# Shaping an antibody Fv against the DNA translocase FtsK

An exposed protein surface poses a chemical problem: its polar groups are already well served by water, so a binder must offer suitable partners for whichever ones it covers. This site on FtsK, from an unclassified Endozoicomonas, combined glutamate side chains on a helix, the open backbone of a loop, and nonpolar patches formed by methionine and phenylalanine. All structures and binding outcomes described here were computed, and none was measured.

Target sequence: TQEQEPEETELSKLEEARQLIREQTPGEMISVRFVKDSLKVGYPKAKHIIKQMEQMGLIAASGKSFIVNGE

Starting Fv: VH: QVQLQESGPGLVKPSETLSLTCTVSGFSMNDRRWSWIRQPPGKGLEWIGYIYSSGRTKFHSPLKSRVTISVDTSKNQFSLKLSSVTAADTAVYYCAKNGPHSLLGPSSPRNRDYWGQGTLVTVSS VL: DIQMTQSPSSLSASVGDRVTITCRASENESILTAWYQQKQGKAPKLLLYAARNNNDGVPSRFSGSGSGTDYTLTISSLQPEDFATYFCQHLYDPIYTFGQGTKLEIK

This is the structural model for those sequences.
Amino acid sequence: TQEQEPEETELSKLEEARQLIREQTPGEMISVRFVKDSLKVGYPKAKHIIKQMEQMGLIAASGKSFIVNGE
Amino acid sequence: QVQLQESGPGLVKPSETLSLTCTVSGFSMNDRRWSWIRQPPGKGLEWIGYIYSSGRTKFHSPLKSRVTISVDTSKNQFSLKLSSVTAADTAVYYCAKNGPHSLLGPSSPRNRDYWGQGTLVTVSS
Amino acid sequence: DIQMTQSPSSLSASVGDRVTITCRASENESILTAWYQQKQGKAPKLLLYAARNNNDGVPSRFSGSGSGTDYTLTISSLQPEDFATYFCQHLYDPIYTFGQGTKLEIK
């Protein structure tokens, strides 16, 4: 059977990403690779999560990297 | 006020495990990154790895297979184990709170860089 | 991992001299570069963060510049207390990488 884990895993990965960002200091720079490796996901998924975090205001693009916003 | 202090054996035999503990005082370990760095005598600094209070770790790739870092926030301690040591692992070992050098700077204790005094560990027969 | 190559590895200079130490990253990534000073037998101390910003209590004779792959530390007029080893340090993807160091000695 298709387990709910694929969709719940994606939501769980987003929540894990929020916690990962909270562990960083505001003004710190992170990359897609950091998110990929920390969450143990592929690059497409990491890029998607990065977009979601940007849309949520948790990070902002700065060149090839992302600045952690205050919160 | 904030202090980090390394402790552990200063002499380790080849092929055995190097084990150190860092005790943090004057600051809570919550939501911070805690590092181990080493410096062979007369040589440069080498980052070994870090651990967050959550238990999440990152290691210097060449050392990854031999390194374990753990944290006990209730004791305000984190530790290093380096297995299968050789003479090349002789170094001064530092524990550190390397606050990220963010664009916002190290203006508060949470963002400041703190280092222990270092402890020499010699690997010798 | 990104590597940081420092130049020179050692430098002899006199009090009052202007010195420049350079550090090159192996990749052009968005990075936070820091500079550390280490005196014999002591832990390193942070001098500069984010390439050009002096840490609290660091005299204005220390300055930094650079972007991309090339970074410099300049001491505009050496003082006796400035003879030490200097390290650049790269923070990217919170991975710490140090340059091999520059030993600054009295001439």
């Amino acid at each position: 059977t298709q387990e709910q884990e694929p969709e719940e895993t994606e939501l769980s990965k987003l929540e894990e990403a929020r916690q990962l960002i909270r562990e960083q200091t505001p003004g710190e720079m992170i990359s897609v690779r950091f998110v990929k490796d920390s969450l143990k996901v592929g690059y497409p998924k990491a890029k998607h999560i990065i977009k979601q975090m940007e849309q949520m205001g948790l990070i902002a693009a700065s060149g090839k990297s992302f600045i952690v916003n205050g919160e | 006020q904030v202090q980090l202090q390394e402790s552990g054996p200063g002499l380790v035999k080849p092929s055995e495990t190097l084990s150190l503990t860092c005790t943090v005082s004057g600051f809570s370990m919550n939501d911070r990154r805690w590092s181990w760095i080493r410096q062979p005598p007369g040589k440069g600094l080498e980052w070994i790895g870090y651990i967050y209070s959550s238990g999440r770790t990152k290691f210097h790739s060449p050392l990854k297979s031999r390194v374990t870092i753990s944290v006990d926030t209730s004791k305000n301690q984190f530790s290093l184990k380096l297995s299968s040591v050789t003479a090349a692992d002789t170094a001064v070992y530092y524990c550190a709170k390397n606050g990220p050098h963010s664009l916002l700077g190290p203006s508060s204790p949470r963002n400041r860089d703190y280092w222990g005094q270092g402890t020499l560990v010699t690997v010798s027969s | 991992d990104i590597q940081m190559t420092q130049s020179p590895s050692s430098l002899s200079a006199s009090v009052g001299d202007r010195v420049t130490i350079t550090c090159r990253a192996s990749e052009n990534e968005s990075i936070l570069t820091a500079w550390y000073q280490q005196k014999q037998g002591k832990a390193p101390k942070l001098l500069l963060y984010a390439a050009r910003n002096n840490n609290d209590g660091v005299p204005s004779r220390f300055s930094g510049s650079g972007s991309g792959t090339d970074y410099t530390l300049t001491i505009s007029s050496l003082q006796p207390e400035d003879f030490a080893t200097y390290f650049c340090q790269h923070l990217y993807d919170p991975i710490y990488t140090f340059g091999q160091g520059t030993k600054l000695e009295i001439k």

Residues are numbered sequentially along each chain, without an antibody numbering scheme. Binder residues are marked heavy or light, and all others belong to the target.

In the starting model, heavy Y52, S54 and R56 of CDR-H2 gathered around target E23, and heavy R33 paired with E28. CDR-H3 lay along P26 and G27, while the light chain touched M29, S31 and F34. Each variant was built from, and compared with, the best design so far, called the reference.

## Heavy Y52V

Heavy Y52V pushed predicted binding upward. The CDR-H2 tyrosine had rested against target E23 and Q24 and hydrogen-bonded to Q24, whereas valine kept only the E23 contact.

The interface also changed at a distance. Light Y92 gained packing with M29 and a hydrogen bond to S65, and light L32 moved from M29 to E28. Heavy L103 lost its backbone bond to G27 and its contact with I67. The smaller side chain may have let the Fv settle in a way that repaid these losses. This variant became the reference.

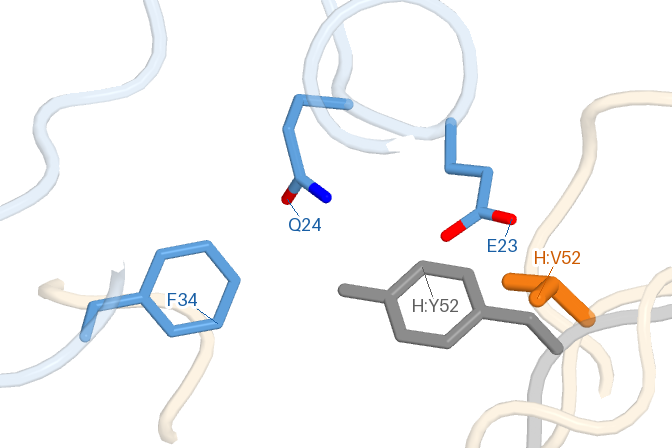
Heavy Y52V beside target E23, Q24 and F34, with the old side chain in gray, the new one in orange and target residues in blue. Here and below, any dashes link polar atoms that lie close in one sampled model; the text counts only contacts that most of the models share.

## Heavy R32I + light S30N + light I95P

These swaps together appeared to boost binding in the model. In CDR-L1, light S30 had only grazed target M29, but asparagine lay against it and hydrogen-bonded to S65, as its longer, polar side chain allows. Heavy R32 had brushed Q24 and T25, and isoleucine made no lasting contact. Light position 95 made none before or after.

Heavy D31 now touched R22, heavy K58 bonded to S38, and heavy L103 recovered its backbone bond to G27. Light L32 and L91 left E28, and light D93 lost a backbone bond to M29. Although light N30 had the most visible role, no swap was tested alone, so the credit could not be divided. All three were carried into the new reference.

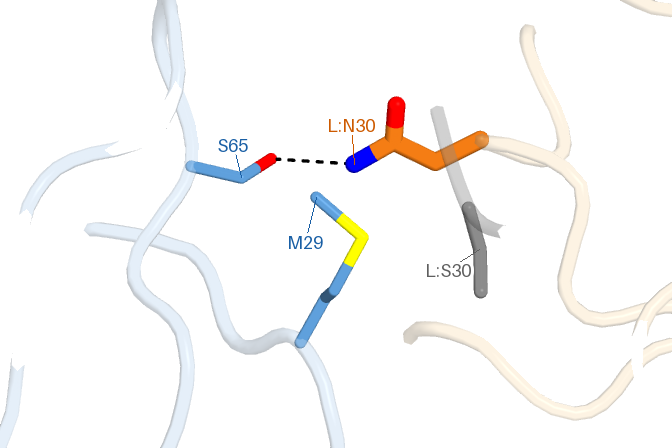
Light S30N with target M29 and S65.

## Heavy V52I

Set against the reference, heavy V52I was predicted to bind far more weakly. Valine had packed against target E23, but the isoleucine variant could not be placed on the target with confidence. Isoleucine is just one methylene larger, yet simple crowding was an incomplete explanation, since the starting design had accommodated tyrosine. The contacts did not account for so large an effect. Valine stayed.

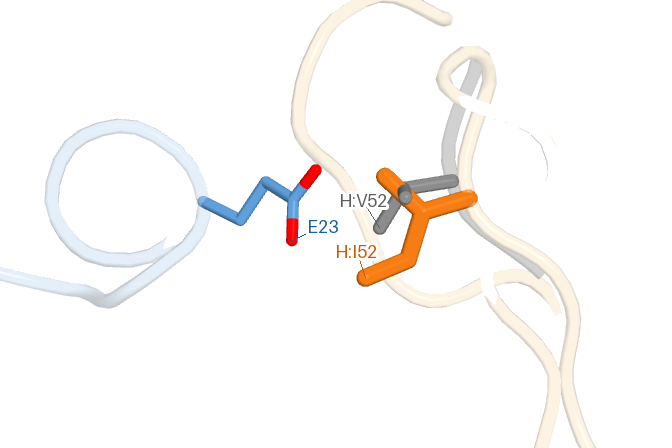
Heavy V52I with target E23.

## Heavy S102K

Here heavy S102K lowered predicted binding. The CDR-H3 serine had nestled against target T25 and G27 and hydrogen-bonded to the P26 backbone. Lysine instead touched E28, without forming a salt bridge. Its neighbors suffered too: heavy L103 lost the G27 backbone bond and its M29 contact, and heavy L104 came away from G27. A short hydroxyl side chain probably let the two loops approach more closely. The reference was unchanged.

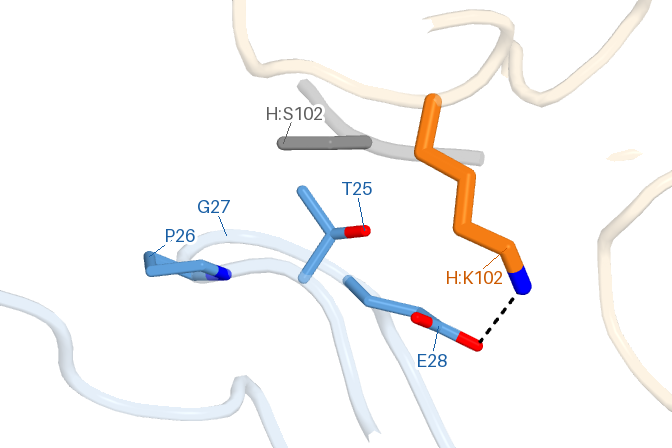
Heavy S102K with target T25, P26, G27 and E28.

## Heavy L103K + light N30E + light Y96S

With these swaps in place, the Fv was expected to bind much worse, and no reliable complex emerged. In the reference, heavy L103 had bonded to G27 through its backbone, and both it and light N30 had packed on M29. Light N30 had also bonded to S65, while light Y96 had scarcely reached E28. Placing two charged groups near the nonpolar methionine may have been costly, but the individual effects were unresolved. None was kept.

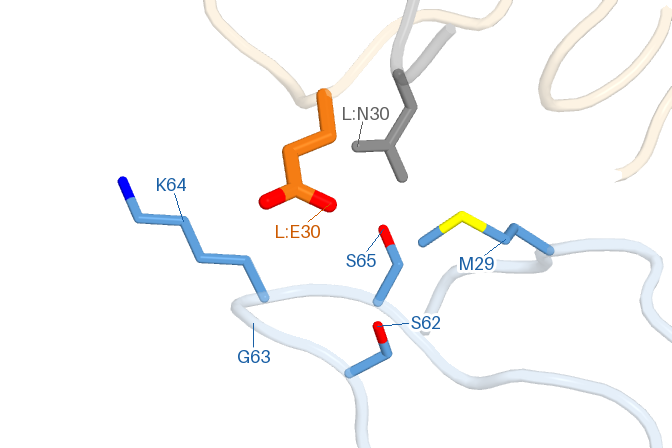
Light N30E with target M29, S62, G63, K64 and S65.

## Light Y96R

The light Y96R swap sharply reduced predicted affinity. Tyrosine in CDR-L3 had made only glancing contact with target E28. Arginine formed a salt bridge with it, while light N30 lost its packing on M29. Because heavy R33 already served E28, a second cation may have added too little to pay for shedding its water. The tyrosine may also have supported the surrounding loops, and it was retained.

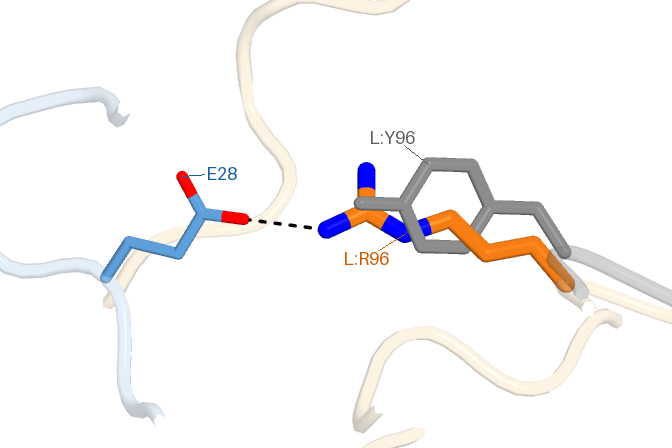
Light Y96R with target E28.

## Heavy Y50D

Heavy Y50D drove predicted binding steeply downward. The tyrosine, at the base of CDR-H2, had only skimmed target F34, and aspartate made no stable contact. The Fv shifted on the target, with heavy S102 leaving G27 and heavy N111 leaving T25. This suggested that the ring helped hold the binding surface in shape, a job a small charged group could not do. The swap was discarded.

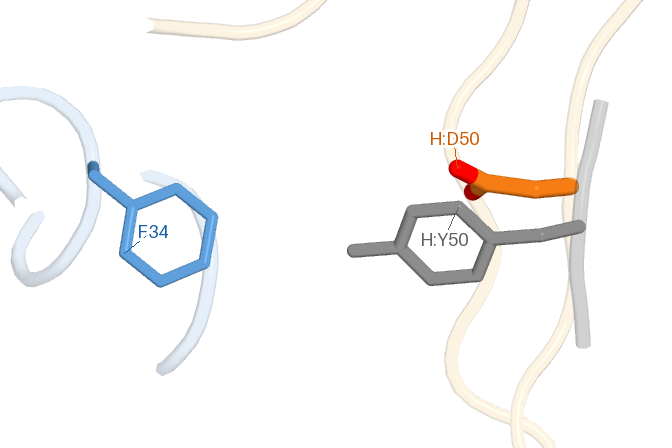
Heavy Y50D with target F34.

## Heavy V52R + heavy H101Y + heavy N111T

This combination appeared to compromise binding severely, and the prediction gave no trustworthy pose. Heavy V52 had touched target E23, while heavy H101 and N111 in CDR-H3 had touched E28 and T25. Arginine might in principle complement E23, but heavy R56 already paired with that carboxylate. With two CDR-H3 contacts altered at once, the cause could not be assigned. The reference stood.

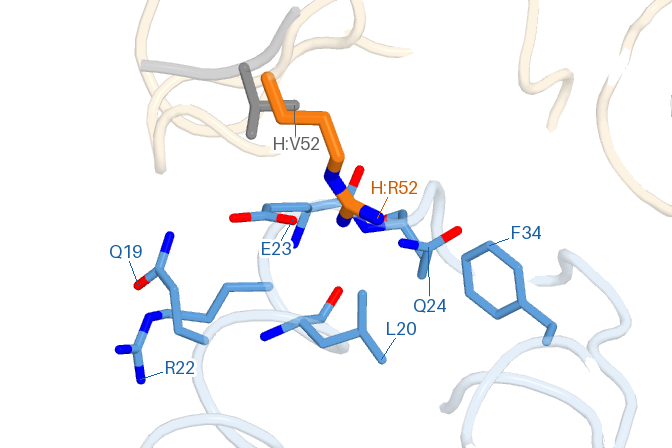
Heavy V52R, with the variant laid onto the earlier design's pose, beside target Q19, L20, R22, E23, Q24 and F34.

## Heavy S54K + heavy S102D + light Y92F

Beside the reference, this variant was modelled as a far weaker binder, with no dependable placement. Each swap removed a hydroxyl from a hydrogen-bonding residue. Heavy S54 had bonded to target E23, heavy S102 to the P26 backbone, and light Y92 to S65. Phenylalanine could in principle preserve the ring's packing on M29 and I30, but it has no side-chain group to bond with S65. Aspartate normally cannot donate a hydrogen bond to a backbone carbonyl. Any of these changes might have mattered, and all were dropped.

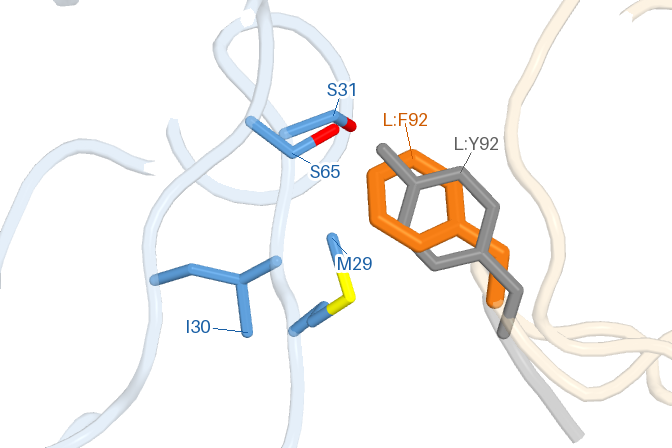
Light Y92F with target M29, I30, S31 and S65.

## Heavy K58L

Here heavy K58L lowered computed binding by a large margin. The CDR-H2 lysine had lain against target F34 and hydrogen-bonded to S38. Leucine kept the F34 contact but could not supply the bond, and heavy N111 also lost touch with T25. Lysine seemed to suit this spot by offering a hydrocarbon stem to the ring and a polar tip to the serine. It remained in the reference.

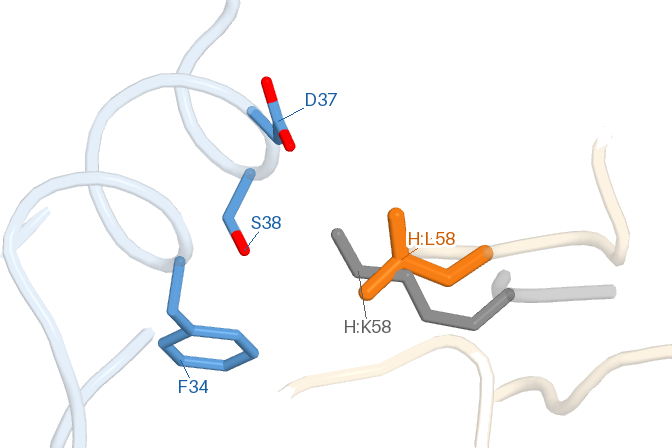
Heavy K58L with target F34, D37 and S38.

## Light P94G

With light P94G, the Fv was predicted to bind far worse and could not be positioned convincingly. Proline had packed against target F34. Glycine removed that nonpolar surface and freed a constrained backbone, so lost packing and a looser CDR-L3 were both plausible causes. Proline was kept.

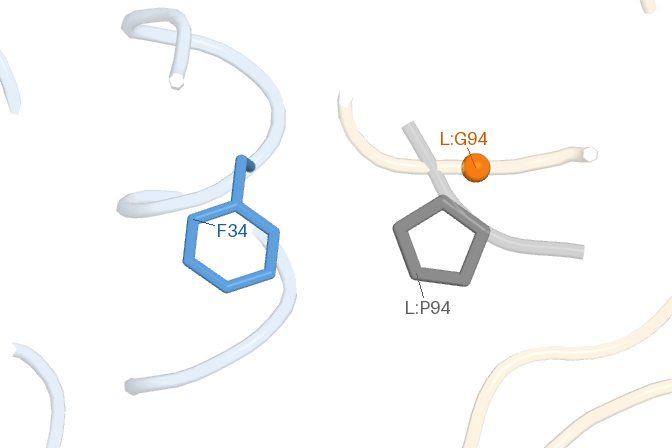
Light P94G with target F34.

## Light Y92N + light D93Y + light P94E

These CDR-L3 swaps greatly reduced predicted affinity, leaving the binding mode uncertain. Light Y92 had covered target M29, I30 and S65, light D93 had bonded to S31 and paired with target R33, and light P94 had met F34. The variant replaced a broad ring with a small amide, removed the acid, and put a charge where proline had faced an aromatic group. It probably mismatched the patch in several ways and was not carried forward.

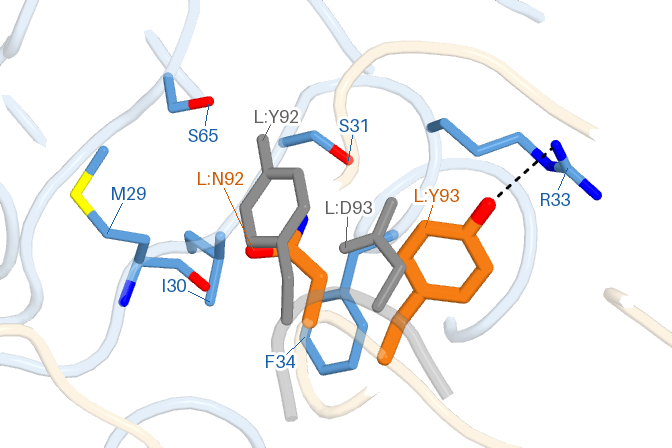
Light Y92N + light D93Y with target M29, I30, S31, R33, F34 and S65.

## Heavy R110F + light Y92S + light D93Y

This trio sent predicted binding far downward, again without a credible pose. Heavy R110 in CDR-H3 had hydrogen-bonded to the backbone of target R22 and Q24, which a phenyl ring cannot do. Serine at light 92 offered little surface for M29 and I30, and tyrosine at light 93 lacked the charge to pair with target R33. The loss could not be traced to one swap, and the reference held.

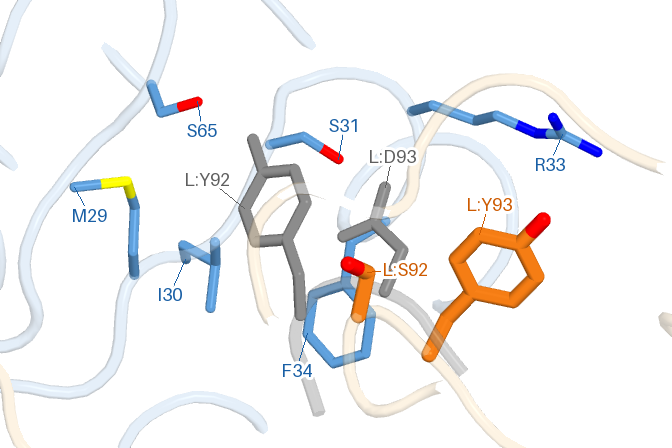
Light Y92S + light D93Y with target M29, I30, S31, R33, F34 and S65.

## Heavy R33K + heavy K58L + heavy S102V

In the model, these swaps appeared to compromise binding. Lysine at heavy 33 kept the Q24 hydrogen bond and E28 salt bridge but lost arginine's bond to T25. Heavy L58 gave up the S38 bond and hardly met F34. Heavy V102 touched G27 and E28, without serine's bond to P26. Heavy L103 lost its G27 backbone bond, as it had with lysine at 102, and heavy N111 left T25.

The setback was milder than with heavy K58L alone, so the swaps could not be read as simply piling up penalties. The variant was set aside.

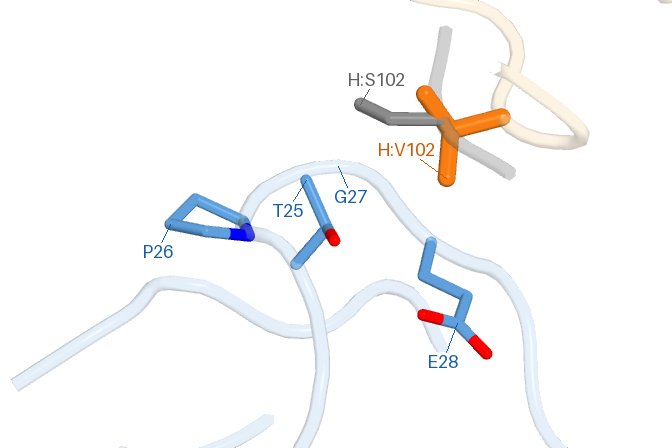
Heavy S102V with target T25, P26, G27 and E28.

## Heavy R33K

On its own, heavy R33K was predicted to bind more tightly than the reference. The CDR-H1 lysine preserved the hydrogen bond to target Q24 and the salt bridge with E28. It gave up arginine's packing on Q24 and bond to T25, and heavy N111 also left T25. The smaller cationic tip may have fitted more easily, though the contacts alone did not explain the gain. The result suggested that the preceding variant's decline came from its other swaps. This variant became the reference.

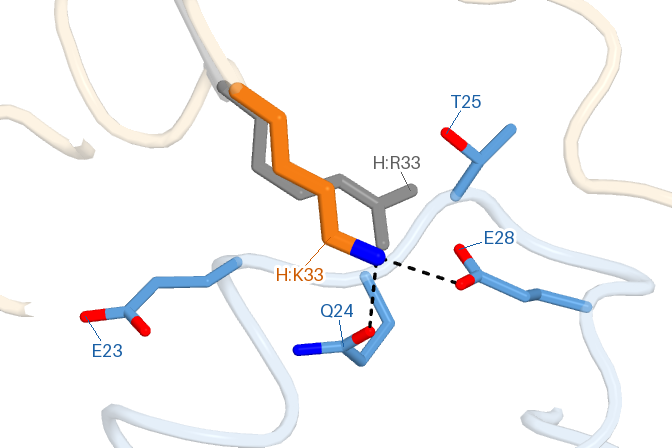
Heavy R33K with target E23, Q24, T25 and E28.

## The resulting design

The best design carried heavy R32I + R33K + Y52V and light S30N + I95P. It was predicted to bind far better than the starting Fv, with a confidently modelled interface.

Final Fv: VH: QVQLQESGPGLVKPSETLSLTCTVSGFSMNDIKWSWIRQPPGKGLEWIGYIVSSGRTKFHSPLKSRVTISVDTSKNQFSLKLSSVTAADTAVYYCAKNGPHSLLGPSSPRNRDYWGQGTLVTVSS VL: DIQMTQSPSSLSASVGDRVTITCRASENENILTAWYQQKQGKAPKLLLYAARNNNDGVPSRFSGSGSGTDYTLTISSLQPEDFATYFCQHLYDPPYTFGQGTKLEIK

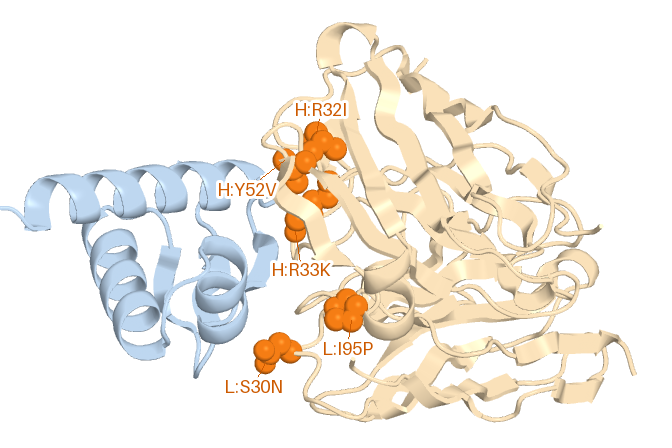
The whole final complex, with the target in pale blue, the binder in pale orange and side chains that differ from the start as orange spheres.

## What this target wants from a binder

Around the acidic helix, the predictions favored valine at heavy 52 against E23. Beside it, the best design retained the heavy S54 hydroxyl and the heavy R56 salt bridges to E16 and E23, though neither was tested alone. Along the target loop, they favored lysine at heavy 33 for Q24 and E28, and a small hydrogen-bond donor at heavy 102 for P26. Heavy L103 and R110 supplied further bonds to the target backbone.

Target F34 was best served by proline at light 94 and lysine at heavy 58, whose tip also reached S38. Around M29 and S65, the favored design combined packing with hydrogen bonding through light N30 and Y92, while light D93 answered S31 and target R33. Evidence for these last positions came from combined swaps.

The predictions disfavored an extra arginine for E28 at light 96, isoleucine at heavy 52, and removal of the heavy Y50 ring, despite its slight contact. They also disfavored replacing the polar groups at heavy 58 and 102 with plain hydrocarbon. Overall, they favored a close fit to the target loop, with polar groups placed where a partner was available, over simply adding charge or contacts.